Mutating a minibinder against an Emticicia metallopeptidase domain

The target was a peptidase metallopeptidase domain-containing protein from Emticicia, possibly just one domain of the full protein. The site was the cleft around its HExxH motif, the usual zinc-binding signature of such enzymes, along with the strand and loops bordering it.

Target sequence: MYSRILIAISLFFVLACSKTETPTPVDTTWQPSTIDGQFVFNTFKSAGLGGSRGKIQKWPQSEVYYWFDTEGTGTSSLVAISDSVFSQINQYSQSTRFIKTADESKANIKIFSGRDTEFEAKYKLSLQGELQVGGTAFMSISSSKNELEKVVIWVTSVFPMLDRRLISRHEIGHAIGFSHVPTKRSIMWDTIDLEYNPTDYTDVDKNYIKILYDSRSKAGMTHEDLFPVYKDVLK

Starting binder, 84 residues: MKRLFFIFKVKDDDDDREFVMSRSVTASDEFFKELEEKLDDDDDDTYEERNERYAKLYGISTEELRKMFDRLFGDDDDDLDEEK

Backbone model:
Amino acid sequence: MYSRILIAISLFFVLACSKTETPTPVDTTWQPSTIDGQFVFNTFKSAGLGGSRGKIQKWPQSEVYYWFDTEGTGTSSLVAISDSVFSQINQYSQSTRFIKTADESKANIKIFSGRDTEFEAKYKLSLQGELQVGGTAFMSISSSKNELEKVVIWVTSVFPMLDRRLISRHEIGHAIGFSHVPTKRSIMWDTIDLEYNPTDYTDVDKNYIKILYDSRSKAGMTHEDLFPVYKDVLK
Amino acid sequence: MKRLFFIFKVKDDDDDREFVMSRSVTASDEFFKELEEKLDDDDDDTYEERNERYAKLYGISTEELRKMFDRLFGDDDDDLDEEK
């Protein structure tokens, strides 16, 4: 009798302590002390808050599977770069691991490279020929939850490999929840100018990943919700 | 001529799913100017109005546009259940 009473009292005390913990007030005047930290802080609104939604848009689960569709004649040429990108993302993500699978039925992210006609034949769609289209990320999102559900990436096989690598890195950025930023310091720059585009994920991108996939960062969180994360990541 | 990544969004009012497409596009400055003007009206537009502009860019009906995204992501059974 007494041992069960003591356990109940201890559990109640722990719950009471948790319930009385007041969130630290958000210091809306706070900003990072370094120029690079300030840059990430000021641009994350563009990169990580679901565009005009102002809310984090991301995978909610702890394991996200990506799969290479080898029906695309160019898909094998993207395996090494895609594995490298996901390895980098996994290095900085706390909440989610991106895992290669051979099982299409597990795939959350599908990667296909080939001629536009190969992709169109498989998925019964038209990429519409009036535009020179080098790649596309197609994403299905829960609007009410701000959650990524499925992604299919197509990259043309007819562009030079430098161009295809740029497109692949950029579209994988969308596949994990990033939007465009107005700066060439990120792979998520909306402009393609091969003289100026980054040739890999930058330190800016790595900090975006640290914020977006911090263990405290959940789909639907706002800029204000993220201040504890910003303060820990960006100083 | 410019080369940009453009984001296009397609959603119906009665469906929680939102479809987003990022595309690498090479086109004339005139094309991008016209596209920006159409997209700049997004603040006042319904999803139906946005879907119609996107469907026009593809040269297909809004119903075919919805079916395209459903084939890509949606309920494959609906597309395949037409067999008897």

Every structure and binding effect here came from computer prediction, and none was measured. The binder's second strand began paired with the target from Gln132 to Ile141, with its first strand near the target's His170 and His180 and its third helix against the target's Phe138. Each mutant was built on and compared with the best design so far, which I call the template.

The first mutant combined F6Y and V20F. The binder's Phe6 had only grazed the target's His180, while Val20 had paired its backbone with the target's Met139 and rested on Met139 and Ile141. In the prediction, the pair appeared to impair binding. Tyr6 brushed the target's Leu131 and His180, and Phe20 kept the valine's partners. The added bulk apparently bought little, but the contacts did not explain the loss.

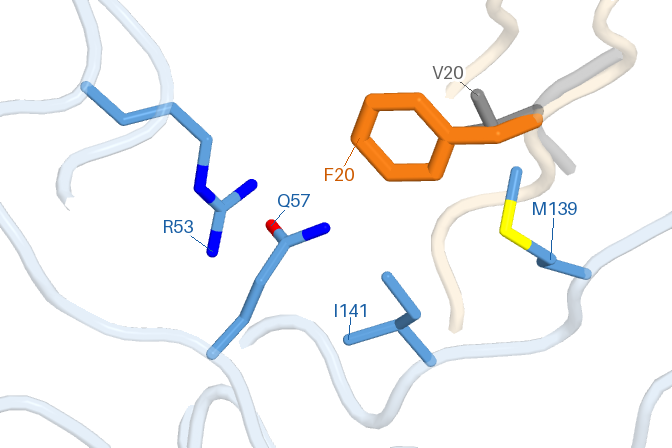
V20F beside the target's Arg53, Gln57, Met139 and Ile141, with the old side chain gray, the new one orange and target residues blue. Dashes in these pictures mark polar contacts in a single prediction; the description keeps to bonds found in a majority of the models.

Next came F5I with M21Q. Phe5, in the first strand, had sat among the target's Ile167, His170, His180, Asp190 and Ile192, and Met21, in the second, had lain on the target's Thr136 and Phe138. This mutant was predicted to perform far worse than the template. It could not be placed reliably on the target. Losing either nonpolar contact could have been responsible.

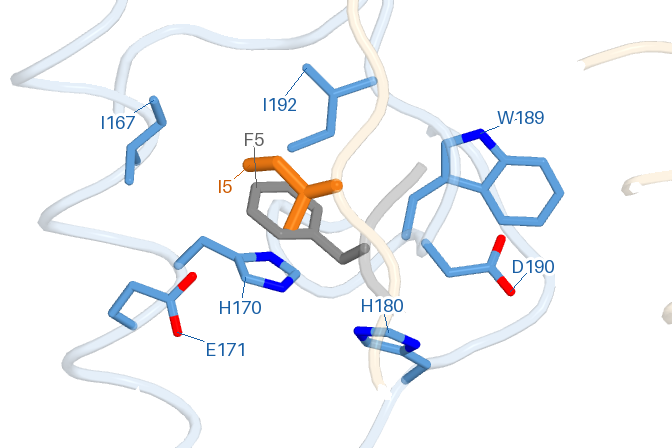
F5I among the target's Ile167, His170, His180, Asp190 and Ile192.

L72I altered a third-helix leucine that had nestled against the target's Tyr123, Leu125, Phe138 and Val152. The computed strength of binding grew, and this mutant became the template. Ile72 kept all those partners and also reached the target's Phe119. Moving the branch closer to the backbone probably fitted this hydrophobic patch better while keeping the same size and greasy character.

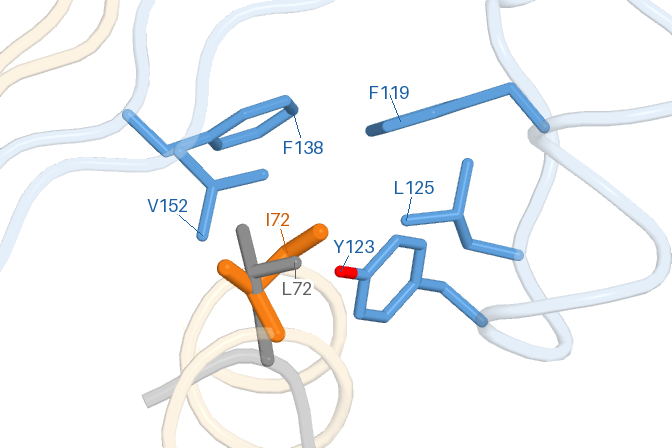
L72I with the target's Phe119, Tyr123, Leu125, Phe138 and Val152.

F19K replaced a second-strand ring that had leaned on the target's Ser140. Under this mutation, the modelled interaction was strongly disfavoured. No dependable binding arrangement emerged, which was a big response for so modest a contact. The ring may also have supported the binder's own fold, and a lysine may have been unwelcome near the target's Lys150.

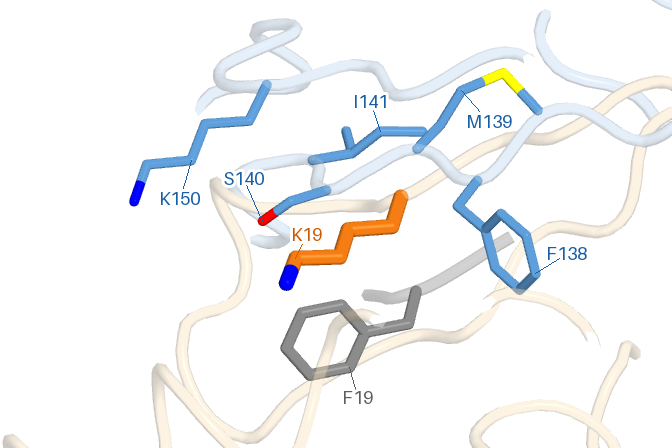
F19K laid onto the earlier pose, near the target's Phe138, Ser140 and Lys150.

R23V was paired with K84D. Arg23, in the second strand, had touched the target's Val133, and the binder's terminal Lys84 had no lasting contact. The mutations appeared to have no real effect on predicted binding, so neither was kept. Val23 touched the target's Val133 and Thr136, while Asp84 stayed free. A small nonpolar side chain seemed able to stand in for the arginine's carbon stem.

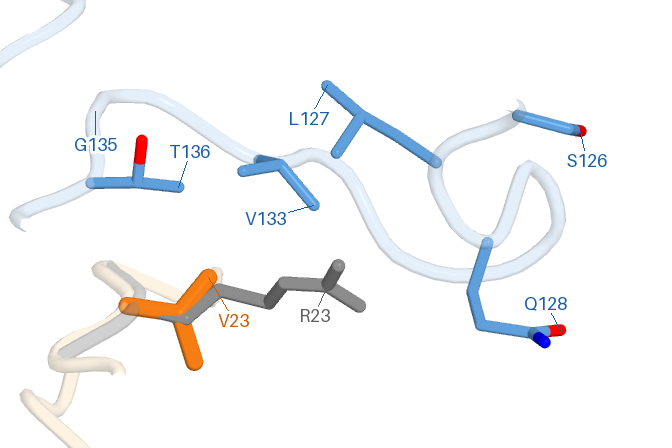
R23V near the target's Leu127, Val133 and Thr136.

Another mutant carried V20Y and T26E. Val20 had rested on the target's Met139 and Ile141, and Thr26 had paired its backbone with the target's Gln132. Against the target, it was computed to perform worse than the template. Both new residues kept the old contacts, though the binder's Ser22 lost a hydrogen bond to the target's Thr136. An aromatic residue at position 20 had now accompanied two losses, hinting at a poor fit, but neither mutant tested it alone.

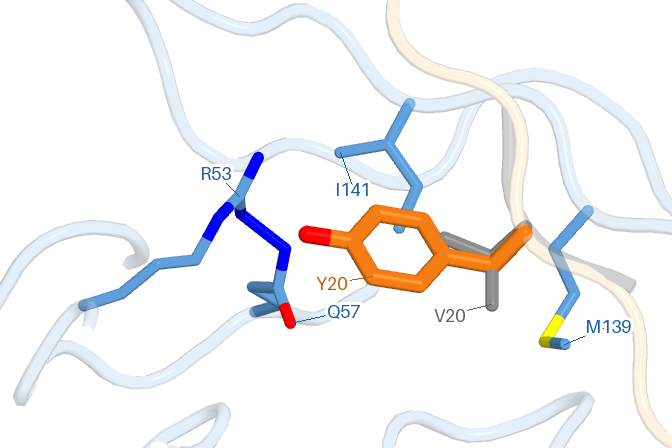
V20Y beside the target's Arg53, Gln57, Met139 and Ile141.

F5L changed the ring lodged among the target's Ile167, His170, His180, Asp190 and Ile192. The predicted strength of binding shrank. Leu5 touched only His180 and lost the backbone hydrogen bond to Asp190, and the binder's Leu4 came off the target's Thr191. Leucine was hydrophobic but presumably too short, and not flat enough, to span this pocket.

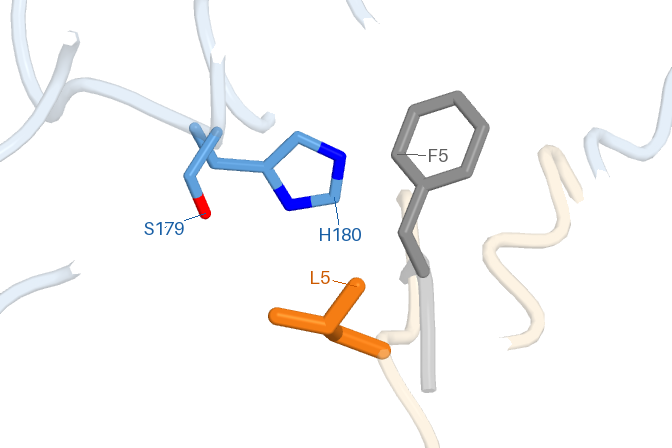
F5L by the target's Ser179 and His180, with the old binder laid onto the new pose.

D16I and F73I went in together. Asp16, in a loop, had hydrogen-bonded to the target's Ser142, Ser143 and Ser144, while Phe73, in the third helix, had covered the target's Phe138, Met139, Ser140, Lys150 and Val151. The interaction was predicted to be heavily disfavoured. Ile16 kept only backbone bonds to Ser143, Ile73 merely skimmed Ser140 and Lys150, and the binder shifted. Isoleucine could neither accept hydrogen bonds from serines nor cover as much surface as a ring, so either mutation may have contributed.

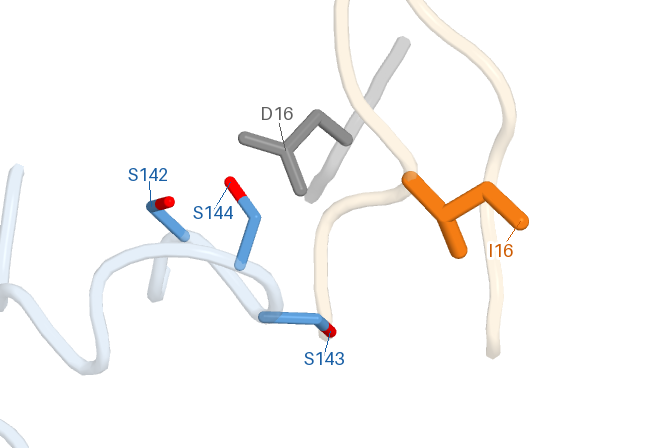
D16I next to the target's Ser142, Ser143 and Ser144.

F73Y added a hydroxyl to the ring lying across the target's Phe138 to Ser140, Lys150 and Val151. In the model, it appeared to impair binding severely. No trustworthy complex was obtained. The ring's tip probably had no room for a hydroxyl, or no polar partner for it, suggesting a close fit for phenylalanine.

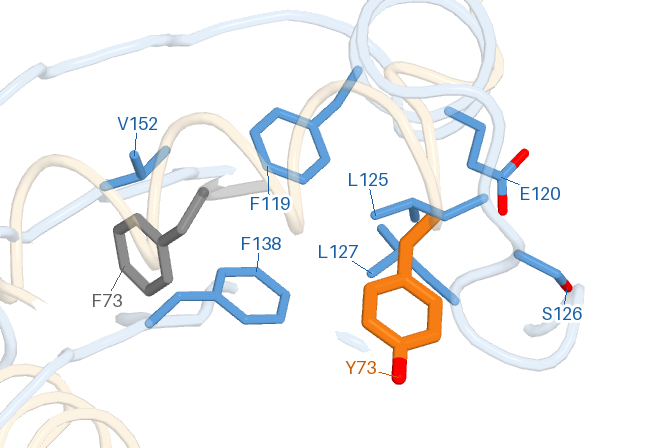
F73Y laid onto the earlier pose, with the target's Phe119, Leu125, Phe138 and Val152.

M21Q was then tried alone, at a methionine that lay on the target's Phe138 in this template. The mutant was predicted to perform much worse than the template. Again the binder found no convincing placement. Glutamine is similar in length, so the likely problem was a polar amide against an aromatic face. Since M21Q sufficed for such a loss, the earlier double mutant said little about F5I.

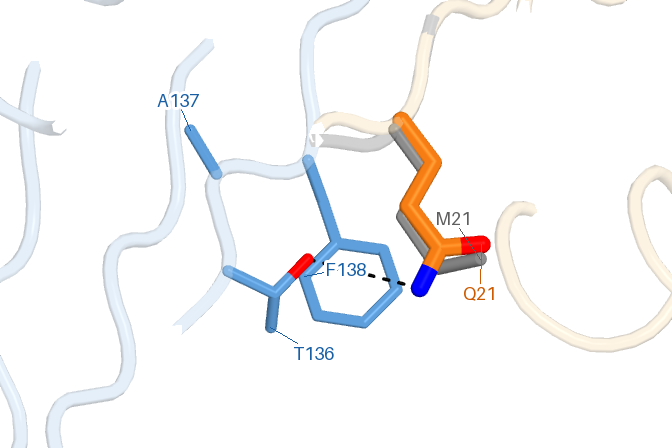
M21Q beside the target's Thr136, Ala137 and Phe138.

Y47N came with D81L. Tyr47, in the second helix, had touched the target's His180 and Pro182 and hydrogen-bonded to its Asp190, whereas Asp81 in the binder's tail had no regular partner. The computed strength of binding persisted, and the template stayed. Neither new residue held a contact. The tyrosine's interactions seemed dispensable, or were offset by small gains elsewhere, such as the binder's Lys11 meeting the target's Ser143.

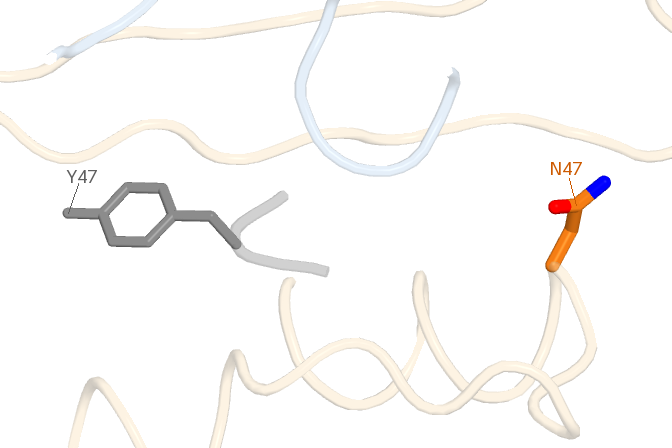
Y47N, with the old binder laid onto the new pose and no target residue close enough to draw.

E18L and R23T both fell in the second strand. Glu18 had made backbone hydrogen bonds to the target's Ile141 and Ser143, and Arg23 had touched the target's Val133. Under this pair, the modelled interaction was sharply disfavoured. The prediction did not settle on a credible complex, leaving no contacts to explain why or to separate the two mutations.

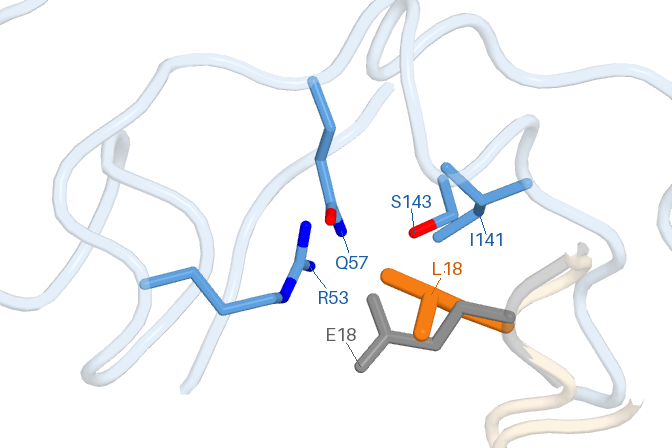
E18L near the target's Arg53, Gln57, Ile141 and Ser143.

F6D was combined with M68Q. Phe6 had grazed the target's His180, and Met68, in the third helix, had lightly brushed the target's Leu125, Ser126 and Phe138. These mutations appeared to impair predicted binding greatly. Asp6 still grazed His180 and Gln68 lay on the target's Lys124 and Leu125, but the binder moved, and its Arg71 lost a hydrogen bond to Lys124. Since the old residues had so little contact, they may have mattered more for holding the binder in shape.

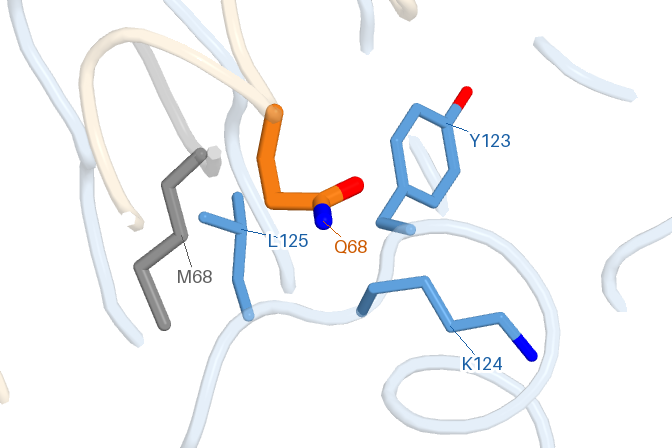
M68Q by the target's Tyr123, Lys124 and Leu125, with the old binder laid onto the new pose.

F5M returned to the ring in the pocket formed by the target's Ile167, His170, His180, Asp190 and Ile192. The mutant performed worse than the template in the prediction. Met5 held only His180, the binder shifted, and its Arg3 lost both a salt bridge to the target's Asp163 and a backbone bond to Ile192. As with leucine, a nonaromatic side chain seemed unable to anchor the first strand.

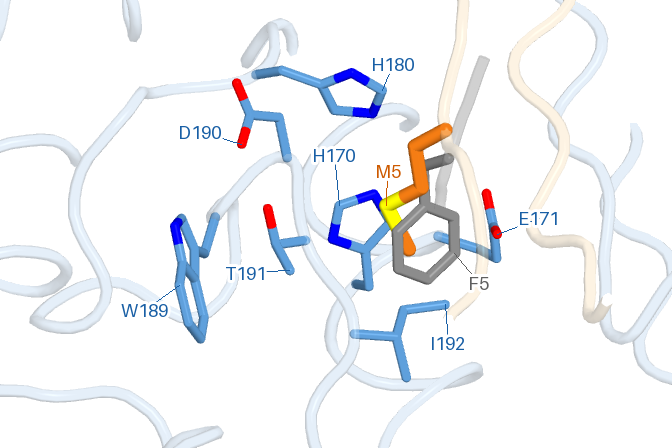
F5M with the target's His170, His180, Asp190 and Ile192.

R3Y replaced that first-strand arginine, which had formed the salt bridge with the target's Asp163 and lain along its Ile192. The predicted strength of binding held about level, so the mutation was not adopted. Tyr3 hydrogen-bonded to Asp163, kept the backbone bond to Ile192 and leaned on the target's Phe159 and Ile167. The new hydrogen bond and ring contacts plausibly made up for the lost charge pair.

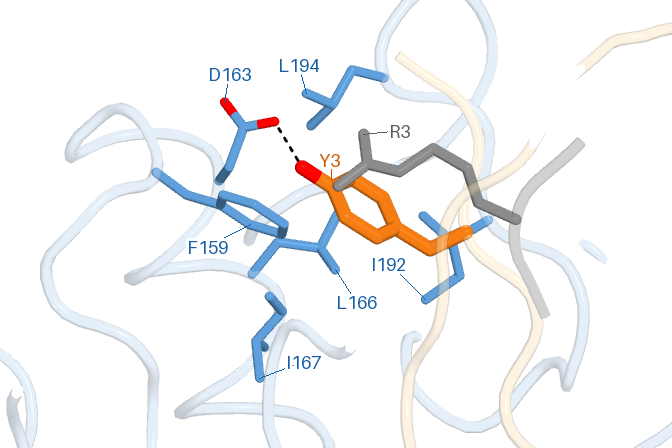
R3Y near the target's Phe159, Asp163, Ile167 and Ile192.

E18V was made together with V20E. Glu18 had bonded through its backbone to the target's Ile141 and Ser143, and Val20 had paired with and rested on the target's Met139, also touching Ile141. The interaction was predicted to be favoured, and this mutant became the template. Val18 kept the Ile141 pairing and settled against the target's Arg53 and Ser143. Glu20 retained the valine's contacts and added a hydrogen bond to the target's Gln57. Valine suits a strand, and glutamate offered a carbon stem with a polar tip, so the exchange probably matched this partly polar surface better, though neither mutation could be credited alone.

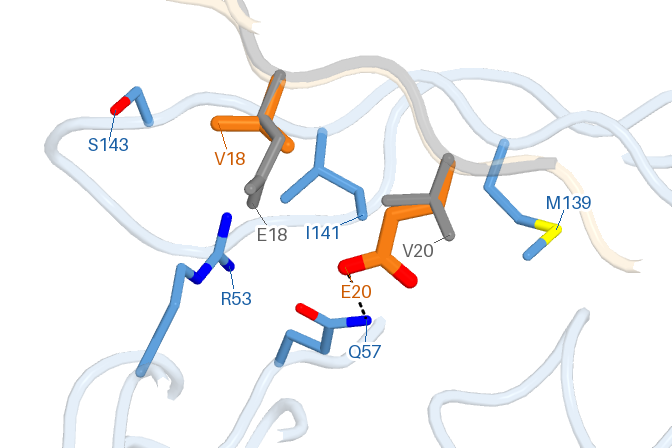
V20E and E18V with the target's Arg53, Gln57, Met139, Ile141 and Ser143.

That mutant was the best design overall. It carried E18V, V20E and L72I, had a confidently modelled interface, and was predicted to bind far better than the starting binder.

Final sequence: MKRLFFIFKVKDDDDDRVFEMSRSVTASDEFFKELEEKLDDDDDDTYEERNERYAKLYGISTEELRKMFDRIFGDDDDDLDEEK

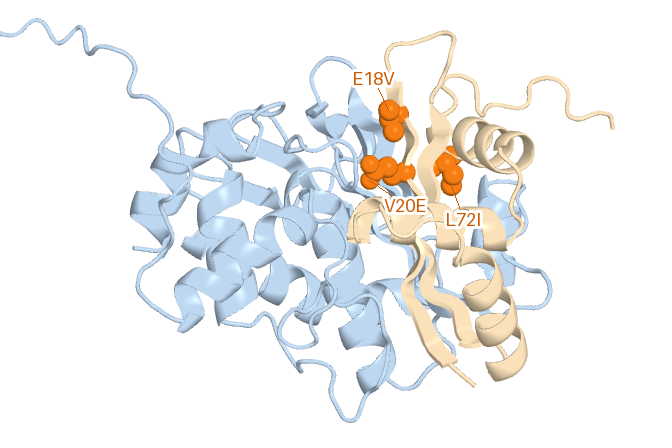
The whole final complex, with the target pale blue, the binder pale orange and side chains that differ from the start as orange spheres.

Overall, the predictions favoured a binder strand paired along the target from Gln132 to Ile141, supported by closely fitting nonpolar side chains. On the binder, these were Phe5 in the pocket by the target's His170 and His180, Phe19 over its Ser140, Met21 and Phe73 on its Phe138, and Ile72 reaching its Phe119. Near the target's Arg53 and Gln57, they favoured Val18 and Glu20 as a pair. The binder's Asp16 suited the target's serine loop, although it was never tested alone, and positions 3, 23 and 47 and the tail tolerated some change.

The predictions argued against leucine or methionine at binder position 5, lysine at 19, glutamine at 21 and tyrosine at 73. Less certainly, because the mutations came in pairs, they also discouraged aromatic residues at 20 and replacing Phe6 or Met68.